# Nanobody design against a type VI secretion system-associated lipoprotein

A surface of β-strands crowded with aspartate and glutamate is hard to cover, because a binder must compensate for the water it strips from those charges. That is the problem at this site on the type VI secretion system-associated lipoprotein of a BD1-7 clade bacterium. All structures and binding effects here are computed, and only experiments could confirm them.

Target sequence: MKSRLNPLTKMAALLTATMMLLLSTACSSNKNKDLEVDTYLNTSSTINPDISGESRPVNLSIFYLTDVSNFTKAGFYDLYSKPEQTLGDQLLKVTRLQAQADEDKEIELDAPPETKAIAVIAAFRDVDQAKWGDHVLTPEKCFMGCKPGLKGEELVIEVKRLSVDIALKD

Starting nanobody, 118 residues: QVQLVESGGGLVQPGGSLRLSCAASGFTLSKYSVNWYRQVPGQGLEWVTSITRLGRTRYADSVKGRFTVSRDNPKSTVSLQMNSLKPEDTGVYYCMALKLSLPDVDHWGQGTQVTVSS

Numbering is sequential along each chain and follows no antibody scheme. Every swap is made in the reference, the best binder so far, and is judged against it.

Trial 1. R56L+L100Y+S101T is computed to be unfavorable. The swaps remove a positive charge from CDR2 and enlarge two CDR3 side chains. Neither this variant nor the starting design can be placed reliably on the target, so contacts cannot explain the difference. The starting design remains the reference.

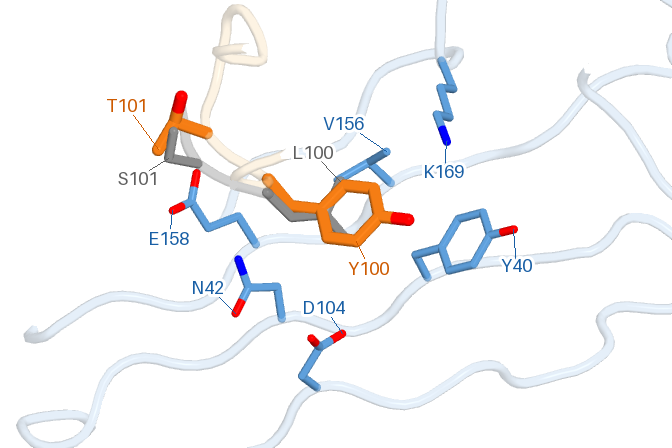
L100Y+S101T, with old side chains in gray, new ones in orange, and target residues including Y40, N42 and K169 in blue. Dashes in these pictures mark polar contacts in a single prediction; the discussion ignores those that don't recur across predictions.

Trial 2. L100R is predicted to stabilize the complex. The binder now takes a defined position, with the new CDR3 arginine forming a salt bridge to target E154, lying against target Y40 and K169, and making a backbone hydrogen bond to target N42. Arginine probably suits this spot because it offers both a long stem for packing and a charged tip. L100R is carried forward.

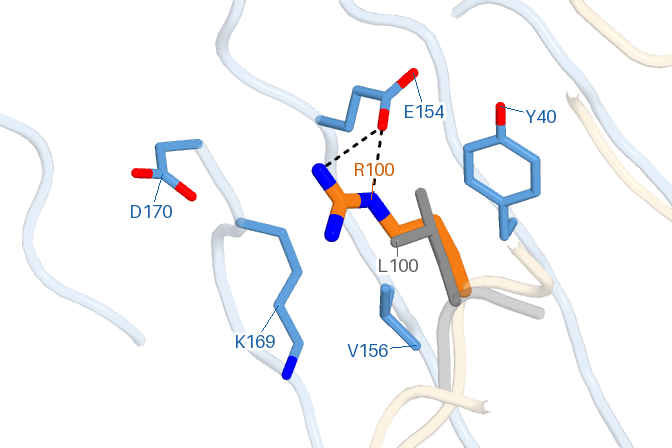
L100R beside target Y40, E154 and K169.

Trial 3. With S33W+L102R+D104Q, predicted affinity falls steeply. In the reference, S33 in CDR1 only grazes target Y40, L102 in CDR3 covers target V156, E158, D165 and A167, and binder D104 forms a salt bridge with target K169. The variant has no dependable binding mode. Added bulk, charge over a partly nonpolar patch and the lost ion pair could each contribute.

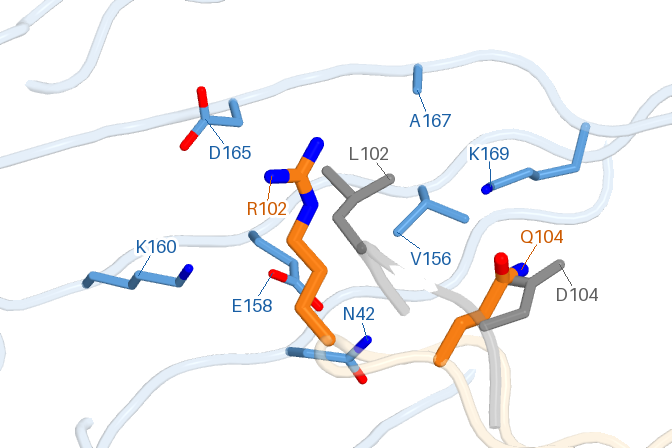
L102R+D104Q near target V156, E158, A167 and K169.

Trial 4. L102M is predicted to be tolerated, with essentially no change. Methionine keeps leucine's packing partners and its backbone hydrogen bond to target E158, and also reaches target I166. Binder K31 gains a salt bridge to target D104, and binder S101 a backbone hydrogen bond to target K169. The extra contacts bring no clear benefit, and the reference keeps leucine.

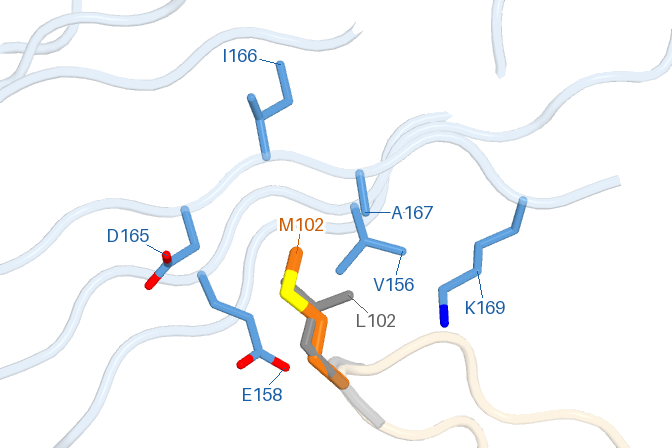
L102M among target V156, E158, I166 and A167.

Trial 5. R56D+S101L+D104I is predicted to be highly damaging. It removes two salt bridges, from binder R56 to target D38 and from binder D104 to target K169, and enlarges a serine that only brushes the target. No reliable placement remains. An aspartate facing target D38 would plausibly be repelled, though its share of the loss is unknown.

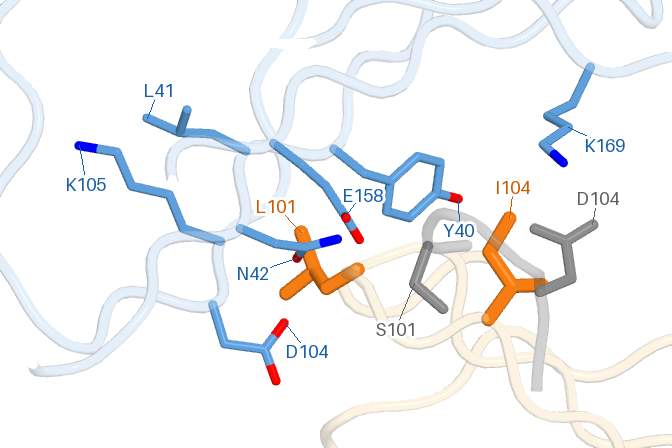
S101L+D104I with target N42, E158 and K169.

Trial 6. R56I+R100N+L102I is predicted to destabilize the complex severely. The arginines that pair with target D38 and E154 are both gone, and a β-branched residue replaces the leucine over target V156 and A167. The binder's position becomes uncertain, consistent with a need for positive charge on this acidic face.

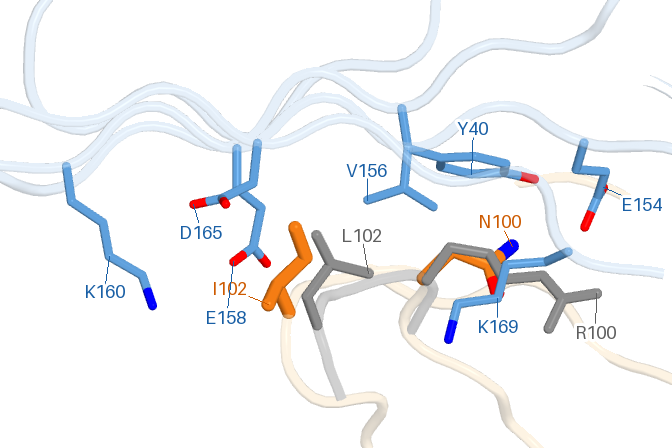
R100N+L102I near target Y40, E154, V156 and E158.

Trial 7. Predicted affinity rises sharply with K99R+L102M+P103D, all in CDR3. R99 keeps the lysine's salt bridge to target D104. M102 adds packing against target I166, and its backbone hydrogen bond moves from target E158 to K169. D103 just reaches target K169, whereas the proline has no lasting contact. Elsewhere, binder R56 settles against target E108 and binder S101 gains a backbone hydrogen bond to target K169, while binder R100 loses its bond to target N42. Since L102M alone is neutral, the gain presumably involves one or both other swaps, perhaps through a reshaped loop. All three enter the reference.

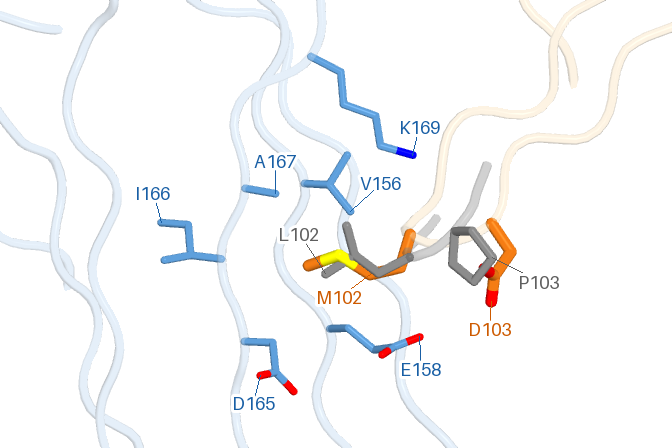
L102M+P103D beside target V156, I166, A167 and K169.

Trial 8. S33R+R56Q+R100Y is computed to be very unfavorable. In the new reference, R56 forms salt bridges with target D38, E106 and E108, while binder R100 pairs with target E154 and hydrogen bonds to the backbone of target D170. The variant finds no convincing fit, so an arginine added to CDR1 apparently cannot stand in for these two.

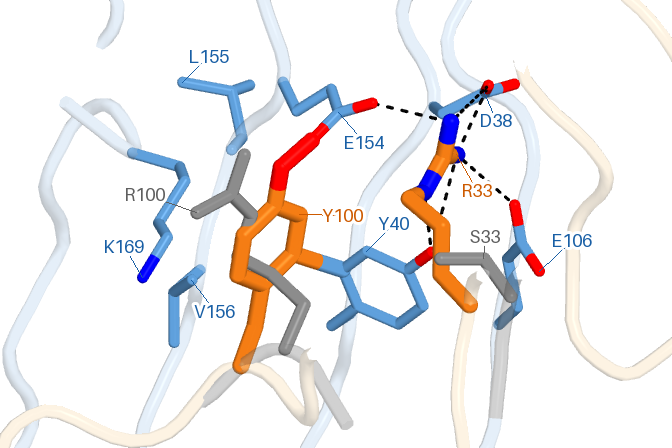
S33R+R100Y with target D38, Y40, E106 and E154.

Trial 9. T52M+R53K+S101M is predicted to destabilize the complex strongly. In CDR2, M52 loses threonine's hydrogen bond and close packing with target E106. K53 keeps the salt bridge to target D104 but gives up arginine's packing on target Y40 and its hydrogen bonds to target D104 and E106. Binder L54 also lets go of target E106, and binder R100 of target D170, while M101 retains the backbone bond to target K169. The losses cluster in CDR2, suggesting that its fit depends on more than charge.

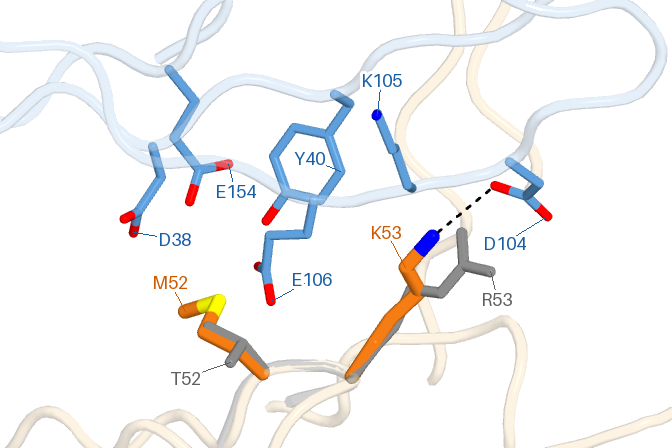
T52M+R53K near target Y40, D104 and E106.

Trial 10. R100V alone makes predicted affinity fall sharply. Valine is short and uncharged, so it cannot reproduce arginine's salt bridge to target E154 or its hydrogen bond to target D170, and the model no longer settles on a binding mode. Together with trial 2, this isolates the value of arginine here.

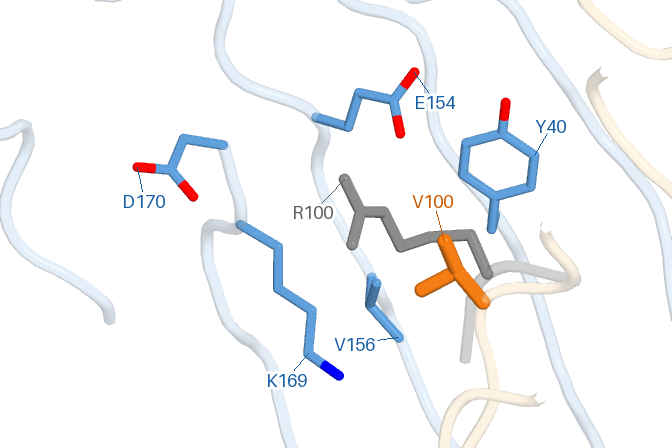
R100V beside target Y40, E154 and D170.

Trial 11. M102S is predicted to be damaging. Serine makes a hydrogen bond to target E158, but methionine's packing across target V156, E158, D165, I166 and A167 is lost, as is the backbone bond to target K169. A small polar contact seems a poor trade for covering this patch, and M102 stays.

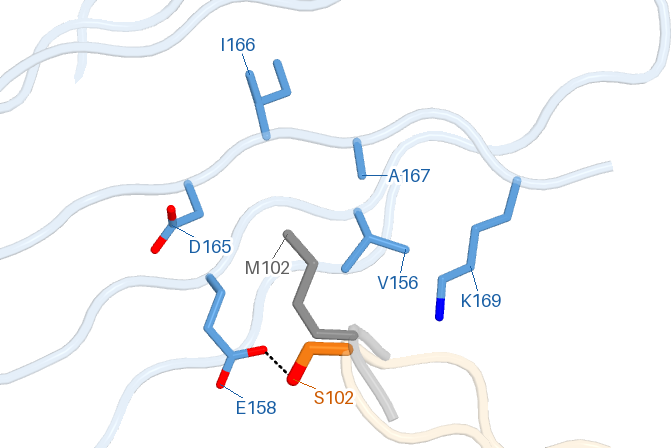
M102S among target V156, E158, I166 and A167.

Trial 12. R53Y+R100K+S101A is computed to be strongly unfavorable. Tyrosine cannot keep the salt bridge from position 53 to target D104, and lysine at 100 retains the charge that faces target E154 but lacks arginine's flat, multiply bonding tip. Binder S101 bonds through its backbone, which alanine could also do. With the variant's placement unresolved, no single swap can be blamed.

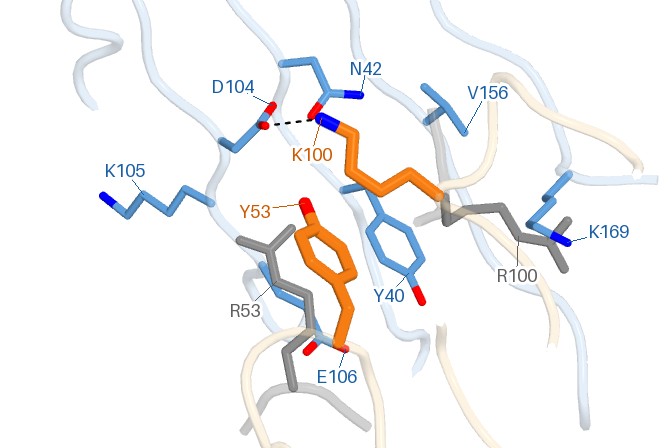
R53Y+R100K with target Y40, D104, E106 and K169.

Trial 13. Predicted affinity falls a long way with R53K+L54Q+R99L. In the reference, R53 and R99 both pair with target D104, and binder L54 rests against target E106. The swaps alter one of those charged groups, remove the other and make position 54 polar. The complex becomes poorly defined, possibly because the hold on this strand weakens at several points.

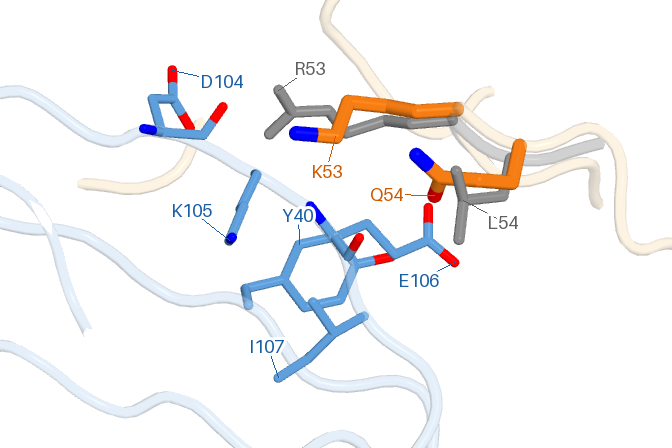
R53K+L54Q near target Y40, D104 and E106.

Trial 14. R53F+R56L+R100N is predicted to be severely damaging. Neutral residues replace the arginines that engage target D104, the target cluster of D38, E106 and E108, and target E154. No trustworthy arrangement emerges, and the hydrophobic replacements appear unable to offset the missing salt bridges.

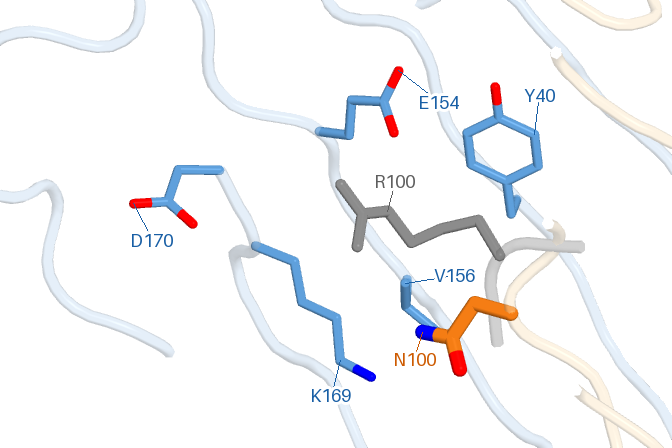
R100N beside target Y40, E154 and K169.

Trial 15. K31D+R100L+M102P is predicted to destabilize the complex greatly. An acid replaces the CDR1 lysine that skims target D104, position 100 loses its pairing with target E154, and proline constrains the backbone where methionine bonds to target K169. The binder cannot be docked with confidence. Trials 2 and 11 suggest that either CDR3 swap could be costly.

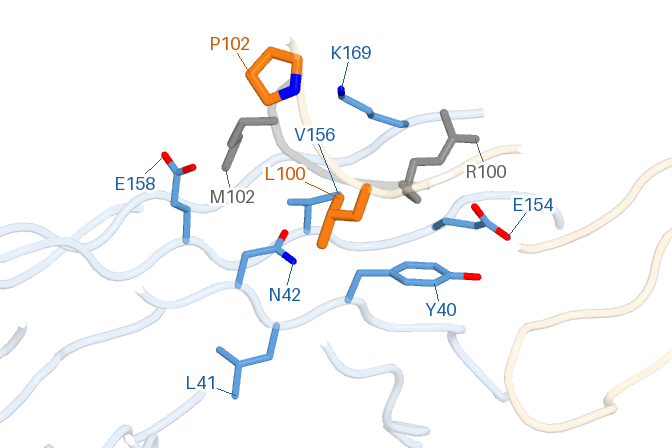
R100L+M102P with target Y40, E154, V156 and K169.

Trial 16. R53G+R56Q+R99Q is computed to be highly unfavorable. These arginines supply salt bridges to target D38, D104, E106 and E108. Glutamine can hydrogen bond but has no charge, and glycine has no side chain to lay on target Y40, which may be why the variant lacks a clear binding mode. The reference is unchanged.

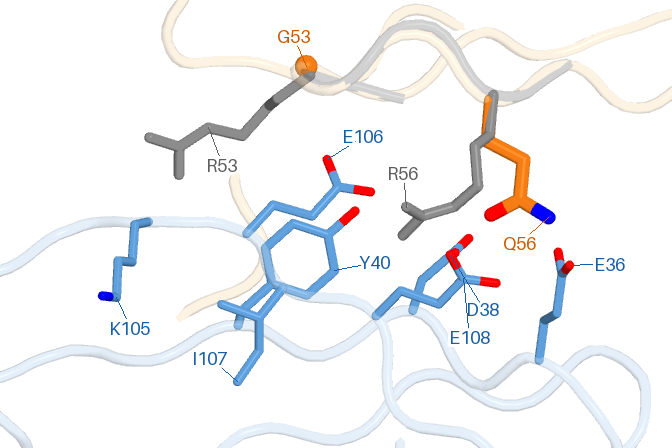
R53G+R56Q near target D38, Y40, E106 and E108.

The best design overall comes from trial 7. It carries K99R+L100R+L102M+P103D, has a confidently modelled interface, and is predicted to bind far better than the starting nanobody.

Final sequence: QVQLVESGGGLVQPGGSLRLSCAASGFTLSKYSVNWYRQVPGQGLEWVTSITRLGRTRYADSVKGRFTVSRDNPKSTVSLQMNSLKPEDTGVYYCMALRRSMDDVDHWGQGTQVTVSS

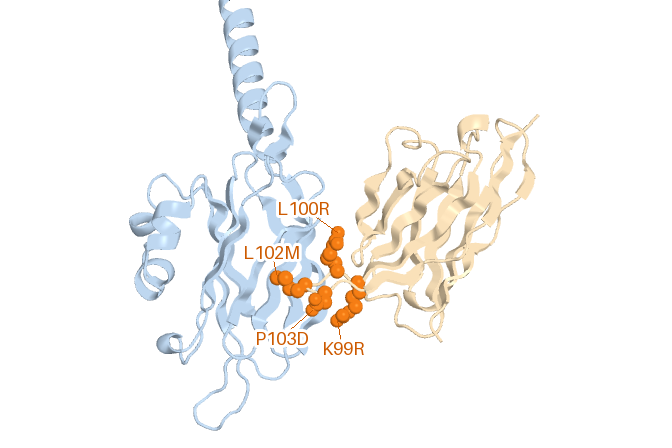
The final complex, with the target in pale blue, the binder in pale orange, and side chains that differ from the start as orange spheres.

The predictions favor a binder that meets this target's carboxylates with arginines from CDR2 and CDR3. The best evidence is for binder R100, which pairs with target E154 while packing on target Y40, V156 and K169. Binder R53 and R99 engage target D104, and binder R56 spans target D38, E106 and E108, although these are tested only in combined swaps. Binder R58, never varied, also pairs with target D38.

Around those charges, the models favor methionine or leucine at binder position 102 to cover the patch around target V156 and A167. They also retain the small hydrogen-bonding T52 and nonpolar L54 of the binder against target E106, and surround target K169 with the acidic binder D104 and backbone bonds from positions 101 and 102. The changes to avoid, as computed, are an aliphatic residue at 100, a small polar one at 102, and combinations that neutralize the interface arginines or disturb the fit of CDR2.